Reading a modelled antibody interface on the FtsQ POTRA domain, one substitution at a time

The target is the POTRA domain of FtsQ, a cell division protein, from the bacterium Alcanivorax borkumensis. The binder is an antibody Fv, made of a heavy-chain variable domain (VH) and a light-chain variable domain (VL). Residues are numbered sequentially along each chain shown, not by an antibody scheme.

Target sequence: YPIRKVGVDGVTDVRRQQQIETALAALVREENYFSVPLEEIYQQSQGLSWVEEVSVRRQWPDTVVLTVEER

Starting Fv: VH: EVQLQQPGPVLVKPGPSVKISCKASGFTFTDHHMHWVKQSHGKSLEWIGLVIPKNGNTYYNQQFKGKATLTVDTSSSTAYMDLNSLTSEDSAVYYCTRDDEDDGDFDVWGTGTTVTVSS VL: QIVLTQSPALMAASPGEKVTITCSVSSSNVDIDIHWYQQKSETSPKPWIYGTSNLASGVPVRFSGSGSGTSYSLTISSMEAEDAATYYCQQQNFPPLTFGGGTKLEIK

Structure prediction before any mutation:
Amino acid sequence: YPIRKVGVDGVTDVRRQQQIETALAALVREENYFSVPLEEIYQQSQGLSWVEEVSVRRQWPDTVVLTVEER
Amino acid sequence: EVQLQQPGPVLVKPGPSVKISCKASGFTFTDHHMHWVKQSHGKSLEWIGLVIPKNGNTYYNQQFKGKATLTVDTSSSTAYMDLNSLTSEDSAVYYCTRDDEDDGDFDVWGTGTTVTVSS
Amino acid sequence: QIVLTQSPALMAASPGEKVTITCSVSSSNVDIDIHWYQQKSETSPKPWIYGTSNLASGVPVRFSGSGSGTSYSLTISSMEAEDAATYYCQQQNFPPLTFGGGTKLEIK
């Protein structure tokens, strides 16, 4: 069950959505539902300049979902 | 006027820790993320990490994870950086700086603290 | 991580000369803004150019910033003695935040 999607809740701006996807690409590449590094994804997302708070969860079978509070 | 005040130079021995303060004045402390930057004698600037005053959350450059600890005290409008297990490699000038949400750069820099770790 | 490579590391210019300092970005597939800081001897860095091309408050209009993709520059249309400093480029779009190695600009 390889990871095929990164879902982002709380962000409507296309540039910001693309920034998250770009920042996380290496962390999810070649990962599956059981191997995806949620803590590293959280840390990388927390470092984005416009993010105030983020939570990260897996969604069966192939998705990681971020819920983002913007600044 | 907007200021980030840091302590003057410190001379320390290898092994213990040092805690550097960054006192903000002239702006609403919780409106900005607080960052720390190391400047080595070779002139390079290295980003250490950030702390978010509204919630205390941090993000560290992997190179400094375990070396630096960033905290804030919102009641005193002060950010802190604790450097542990000091070695000569930690000798540098350390700046706190605030970000600008709109412009996206570091618009105010602290006065800098020179840390010298003597053998 | 995004590596910023500044060129040259050291240069000198006579008063009135045009100066160009470059900042190269390690990845072409990222949407990035480049900020520039001026640092004089024994002082803190100062914001100089933000968002690639916008002058910070108080920066003389002889300075400009430009670039896209992997190539960015800071230009001084006519060098003045007060412009002698070290200039750093920086990005904040993709953590970890990174700086260029700096360009030391001297007056001849």

Every structure and every outcome here is computed: a verdict records how a structure prediction model sees the interface, and nothing was measured at the bench.

The site combines several kinds of surface. One target helix presents R15, R16, Q18, Q19, T22, A23, A26 and L27, so it offers positive charge, polar groups and a small greasy stretch. A second helical segment supplies Y42, Q43, Q44, Q46 and G47, followed by L48, S49 and W50 in a loop. Acidic E52 and E53 lie on a strand, and R29 and R71 sit in loops.

In the starting model, VL D31 and D33 form salt bridges with target R15. The backbone of VL N93 hydrogen-bonds to Q19, VL F94 rests against Q19, T22 and A23, and VL P95 touches G47 and L48 while its backbone bonds to Q44. On the other chain, VH H33, N55 and N57 hydrogen-bond around E52 and E53, with K54 lying against E52. VH Y59 covers Q43 and G47, and VH D99 and E101 meet R71. Each mutant below is compared with the best design so far, which at first is this starting Fv.

1. VL F94M changes an aromatic residue in CDR-L3 to methionine. The mutant ranks worse, so the starting Fv remains the best design so far. The original phenylalanine lies against target Q19, T22 and A23; with methionine, the model no longer settles on a reliable placement, so no new contacts can be read. A likely reason is the loss of a flat aromatic ring that suits this shallow, partly greasy surface.

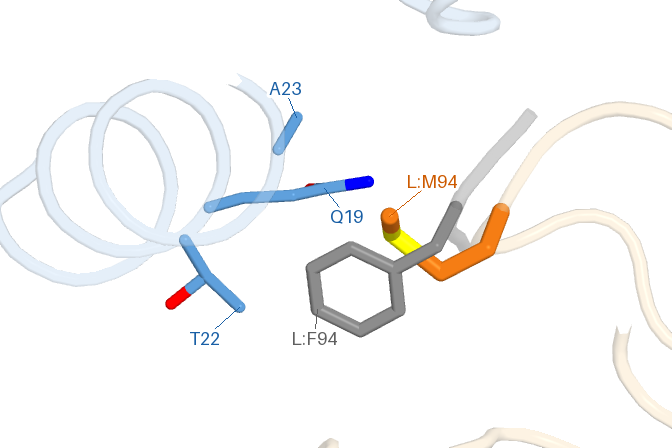
VL F94M, with the old side chain in gray, the new one in orange and target residues Q19, T22 and A23 in blue. Only one of the repeated predictions is pictured each time, with dashes for its possible hydrogen bonds; only those that persist from model to model count as bonds in the text.

2. VL N93R puts a long, positively charged side chain next door in CDR-L3. Predicted affinity decreases, and the substitution is not carried forward. Asparagine's backbone hydrogen-bonds to target Q19 in the starting model, whereas the arginine version gives no dependable pose. Target R15 is close by, so repulsion between like charges may contribute, though without a trustworthy model this stays a guess.

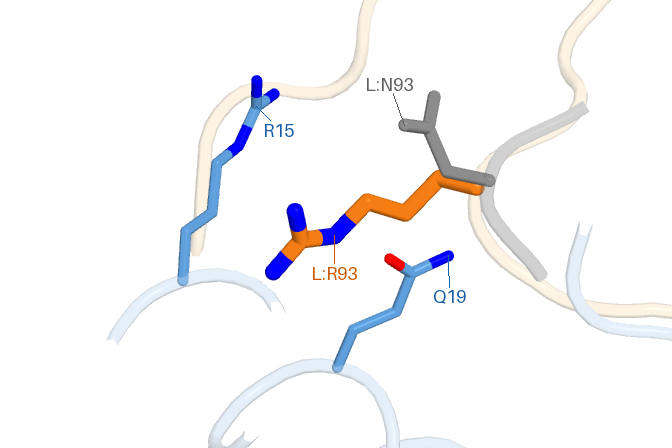
VL N93R laid onto the earlier design's pose, with target residues R15 and Q19.

3. VH E101H, VH D105A and VL P95Q are made together. This mutant ranks better and becomes the best design so far. VH E101 lies against target R71; H101 instead uses its backbone to bond with S49 and W50. VH residue 105 has no lasting contact either way. VL P95 touches G47 and L48, while Q95 hydrogen-bonds to Q43 through its side chain and keeps the backbone bond to Q44. The whole pose shifts: VH K54 gains a salt bridge with E52, but VH H33 and N55 lose their bonds to E52. A polar glutamine plausibly suits the target's glutamine-rich segment, yet the three substitutions cannot be credited separately.

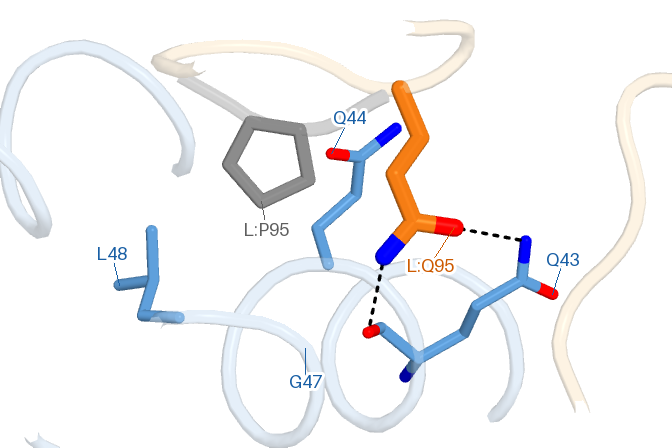
VL P95Q, with target residues Q43, Q44, G47 and L48.

4. VL D31L replaces an acidic residue in CDR-L1 with a greasy one. The modelled interface improves by a large margin, and the mutant becomes the best design so far. In the shifted pose D31 no longer has a stable partner on the target. L31 covers R15, Q18, Q19 and T22, and its backbone bonds to T22. VH H33 also gains a bond to the backbone of G47, and the backbone of VH D102 bonds to R16. The probable gain is nonpolar contact where a charge was idle, while VL D33 still pairs with R15.

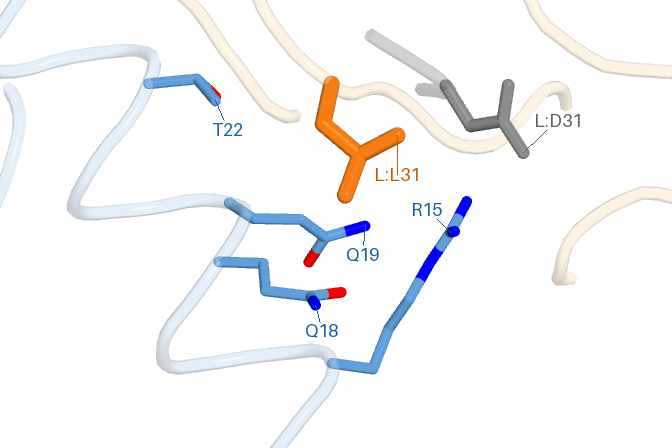
VL D31L, with target residues R15, Q18, Q19 and T22.

5. VL L31I, I32G and N93L alter two CDR loops at once. The mutant ranks worse, and all three are dropped. I31 keeps only a faint touch on target T22, in place of leucine's broad contact. G32 loses the backbone bond to R15. L93 gives up a side-chain hydrogen bond to Q19 but gains contact with Q19, T22 and A23. The extra greasy contact at 93 evidently does not make up for the other losses, though the trial cannot say which substitution costs most.

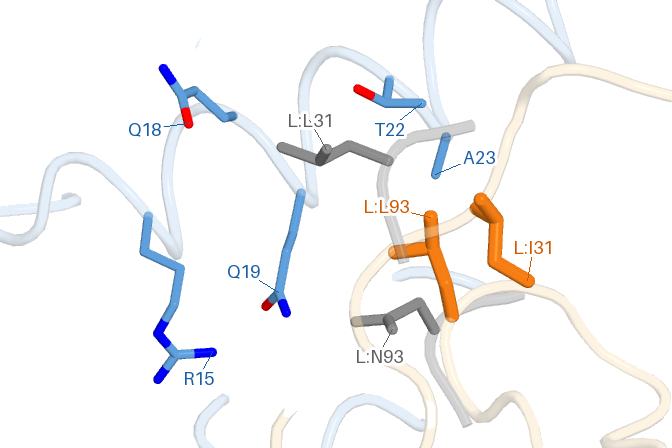
VL L31I and N93L, with target residues R15, Q18, Q19, T22 and A23.

6. VH H101A trims the CDR-H3 histidine to a methyl group. The mutant ranks about level with the best design so far, which is therefore kept unchanged. H101 lies against target R71 and bonds to S49 through its backbone. A101 loses the R71 contact, keeps the S49 bond and adds a backbone-to-backbone bond with W50. The likely lesson is that this position works mainly through its backbone, which alanine also supplies.

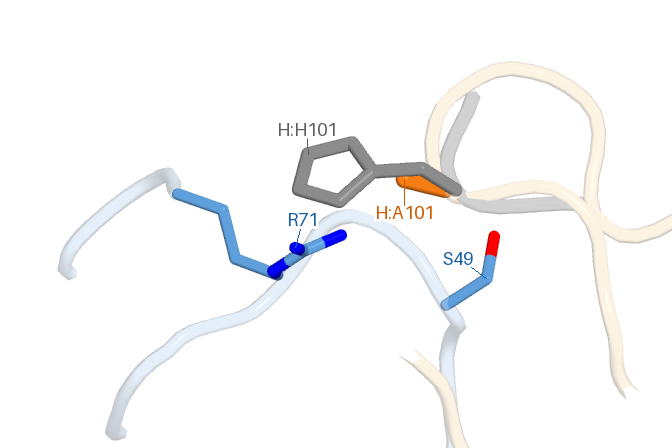
VH H101A, with target residues S49 and R71.

7. VL D33G removes the whole side chain of an acidic CDR-L1 residue. The mutant is expected to be a much weaker binder, and D33 stays. Aspartate forms a salt bridge with target R15 and a hydrogen bond to Q19; glycine makes neither. Nearby, VL L31 also loses its contact with R15, while VL I32 gains contact with Q18 and Q19. Losing the negative charge opposite R15 is the simplest explanation, and the new greasy contacts do not offset it in the prediction.

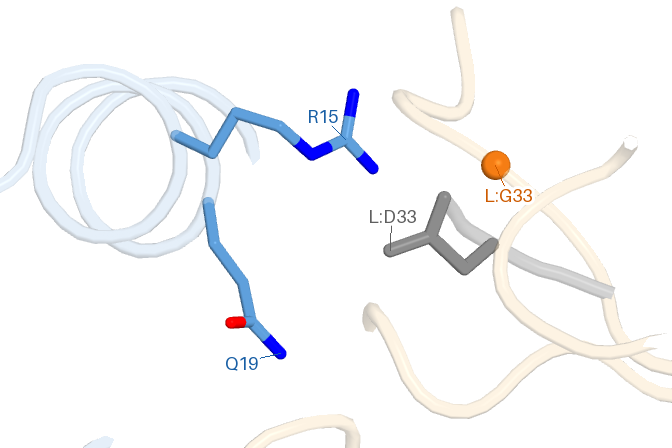
VL D33G, with target residues R15 and Q19.

8. VH K54R, VL I32F and VL Q95F enlarge three side chains together. Predicted affinity decreases sharply, and none is kept. On paper the contacts look generous: R54 keeps the salt bridge with target E52, F32 spreads over R15, Q18, Q19 and T22, and F95 touches Q44 and G47. Against that, F32 loses the backbone bond to R15, F95 loses the side-chain bonds to Q43, and the backbone of VH D102 lets go of R16. The contacts do not clearly explain so large a drop, nor do they single out a culprit.

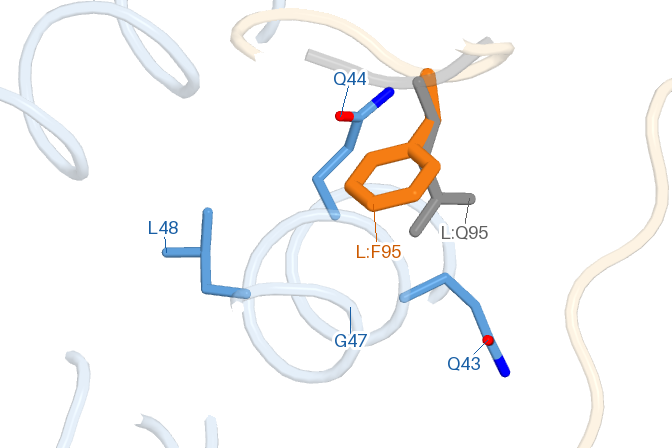
VL Q95F, with target residues Q43, Q44, G47 and L48.

9. VL L31R swaps the greasy CDR-L1 leucine for a positive charge. The mutant ranks worse, and leucine is retained. R31 hydrogen-bonds to target Q18 and still touches T22, but the contacts with R15 and Q19 disappear, as does the backbone bond to T22. The neighboring backbone bond from VL I32 to R15 is lost too. Placing a positive charge near R15 is probably unfavorable, and one new hydrogen bond seems a poor exchange.

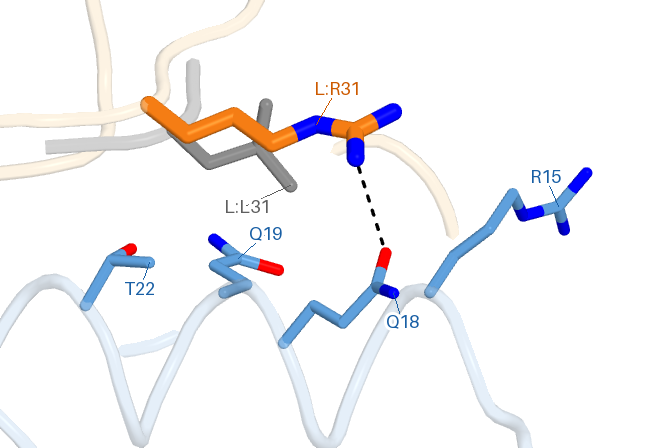
VL L31R, with target residues R15, Q18, Q19 and T22.

10. VH Y59F, VH D99E and VL D33N are all conservative in size. Even so, the modelled interface deteriorates severely, and the best design so far stands. F59 still covers target Q43 and Q46, and E99 still lies against S49. N33, however, loses both the salt bridge with R15 and the bond to Q19. The pattern agrees with a need for negative charge at VL 33, which asparagine lacks, but contacts in CDR-H3 are lost as well and the trio cannot be untangled.

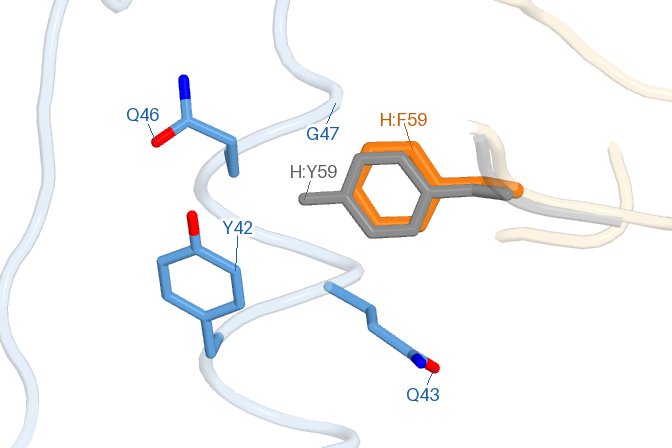
VH Y59F, with target residues Y42, Q43, Q46 and G47.

11. VL L31F, N93W and Q95R bring in two large aromatic rings and a positive charge. The mutant ranks far worse, and the earlier side chains remain. The model finds no reliable placement, so the new residues have no contacts to interpret. What is at stake is clear: L31's cover over R15 to T22, N93's bond to target Q19, and Q95's bonds to Q43 and Q44. Crowding from the added bulk is a reasonable suspicion, no more.

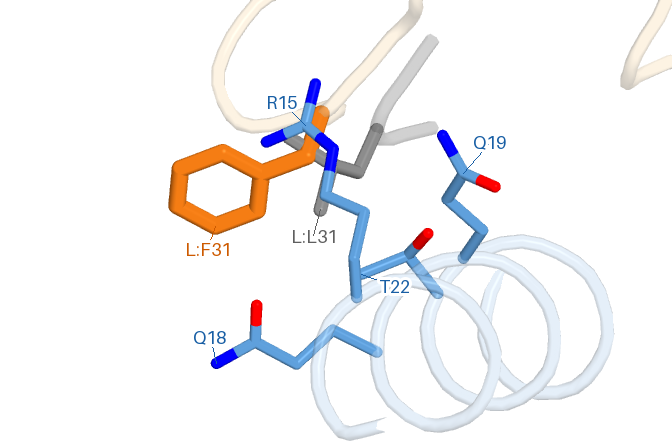
VL L31F laid onto the earlier design's pose, with target residues R15, Q18, Q19 and T22.

12. VL N29T, D33V and F94S change three light-chain positions. This mutant is expected to be a far weaker binder, and the substitutions are discarded. N29 only grazes target T22 and R29, and T29 does not hold even that. V33 loses the salt bridge with R15 and the bond to Q19. F94, which in this pose lies against A23, L27 and Q44, becomes a serine that skims A23 and Q44. Loss of charge at 33 and of aromatic surface at 94 both fit the result, with their shares unknown.

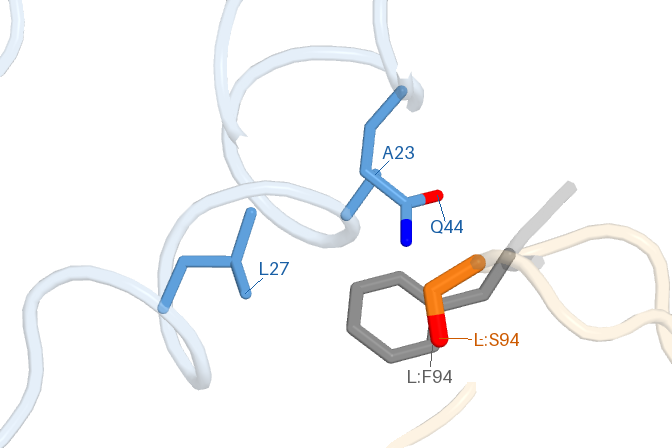
VL F94S, with target residues A23, L27 and Q44.

13. VL I32V, D33P and N93L again combine changes in CDR-L1 and CDR-L3. The mutant ranks worse, leaving the best design so far in place. V32 has no backbone bond to target R15, P33 touches Q19 but cannot form the salt bridge with R15, and L93 trades its bond to Q19 for contact with A23. L31 also loses its hold on R15. Once more, greasy contact appears not to replace the missing charge and polar bonds, though no single change is isolated.

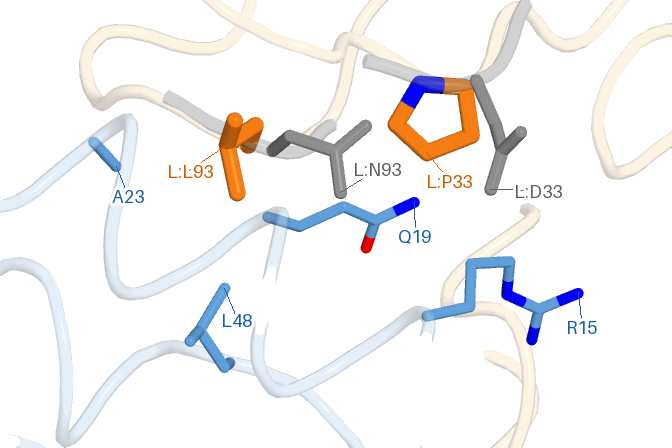
VL N93L and D33P, with target residues R15, Q19, A23 and L48.

14. VH N55R, VL Q92N and VL L97F are introduced together. The modelled interface improves, and this mutant becomes the best design so far. N55 has no stable partner in the current pose; R55 hydrogen-bonds to target Y42 and lies along Q46. N92 grazes L48 just as Q92 does, and F97 makes only a slight touch on G47. Arginine's longer reach is the most visible source of new contact, but the other two substitutions may also contribute.

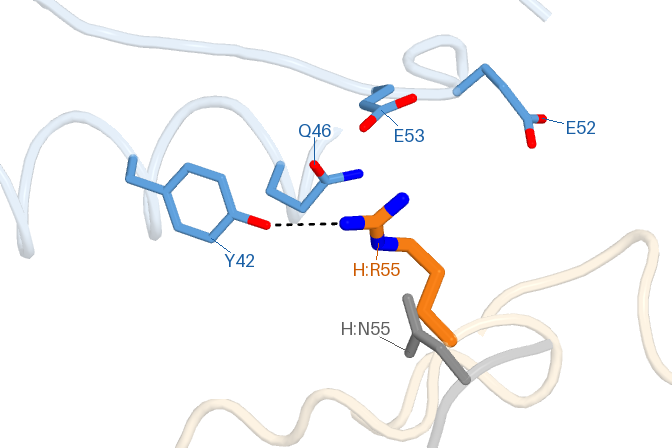
VH N55R, with target residues Y42, Q46, E52 and E53.

15. VL I32M exchanges a branched greasy residue for a flexible one of similar size. Predicted affinity decreases, and isoleucine is kept. The backbone bond from I32 to target R15 is gone in the mutant, and neighboring VL L31 loses contact with R15 and Q19. Since the lost bond belongs to the backbone, the side chain may matter by shaping the loop rather than by touching the target.

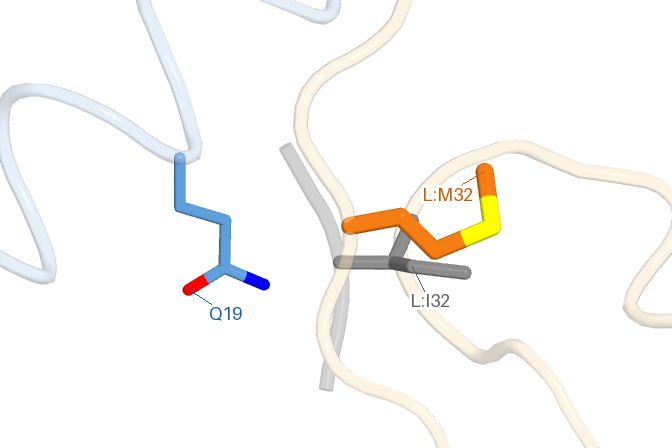
VL I32M, with target residue Q19.

16. VL V30A shortens a greasy CDR-L1 side chain. The mutant ranks worse, and valine stays. V30 lies against target A23, while A30 only brushes T22. VL L31 loses contact with R15 and Q18, and the backbone of VH D102 no longer bonds to R16; VL I32's new contact with Q18 is little compensation. The smaller side chain probably leaves this edge of the loop less well supported.

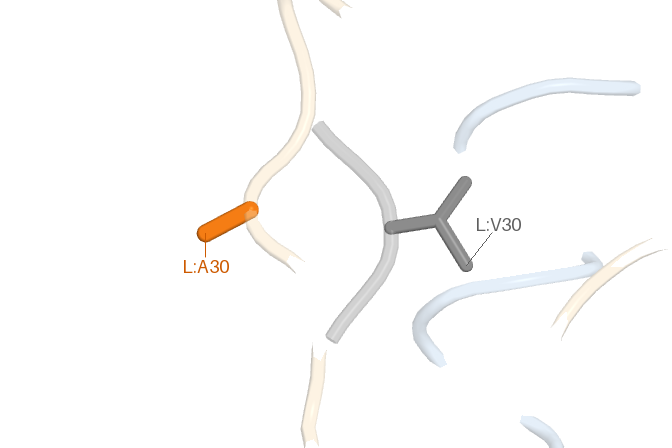
VL V30A, with the old binder laid onto the new pose and no target residue close enough to be drawn.

The best design overall is the mutant from paragraph 14, which ranks far better than the starting Fv. It carries VH N55R, E101H and D105A, and VL D31L, Q92N, P95Q and L97F.

Final Fv: VH: EVQLQQPGPVLVKPGPSVKISCKASGFTFTDHHMHWVKQSHGKSLEWIGLVIPKRGNTYYNQQFKGKATLTVDTSSSTAYMDLNSLTSEDSAVYYCTRDDHDDGAFDVWGTGTTVTVSS VL: QIVLTQSPALMAASPGEKVTITCSVSSSNVLIDIHWYQQKSETSPKPWIYGTSNLASGVPVRFSGSGSGTSYSLTISSMEAEDAATYYCQQNNFQPFTFGGGTKLEIK

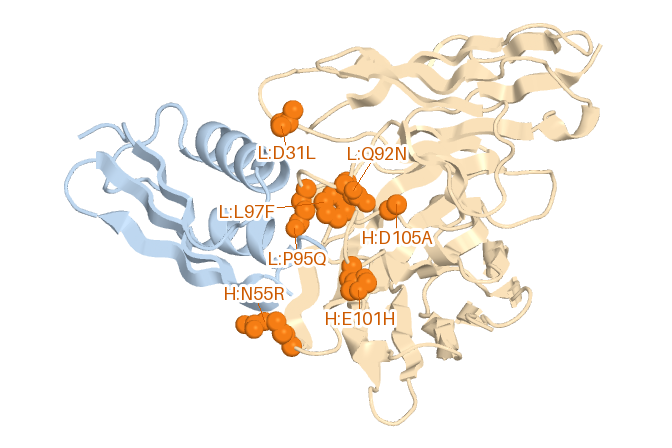
The whole final complex, with the target in pale blue, the binder in pale orange and the side chains that differ from the start as orange spheres.

What do the predictions favor against this target? Above all, a CDR-L1 that pairs a greasy residue with an acidic one. At VL 31, leucine is strongly preferred to aspartate and also beats arginine; isoleucine and phenylalanine appear only in losing combinations. At VL 33, aspartate answers R15 and Q19. Glycine alone is far worse, and asparagine, valine and proline all sit in mutants that lose. The flanking V30 and I32 are also worth keeping, since alanine at 30 and methionine at 32 each rank worse alone.

In CDR-L3, the predictions favor an aromatic ring at VL 94, over the target's A23, L27 and Q44, and a small polar residue at VL 93, near Q19. Methionine at 94 and arginine at 93 each lose alone. Glutamine at VL 95 suits Q43 and Q44 in the model, but it arrived with other changes, so its own value is unproven.

On the heavy chain, K54 opposite E52 and Y59 over Q43, Q46 and G47 anchor the modelled contact, though neither has been tested alone. Arginine at VH 55 is promising for reaching Y42 and Q46, with the same caution about its companions. VH 101 seems tolerant, with histidine and alanine about equal. The things to avoid are extra positive charge near R15, loss of the acid at VL 33, and the assumption that more bulk or more contacts must mean a better predicted binder.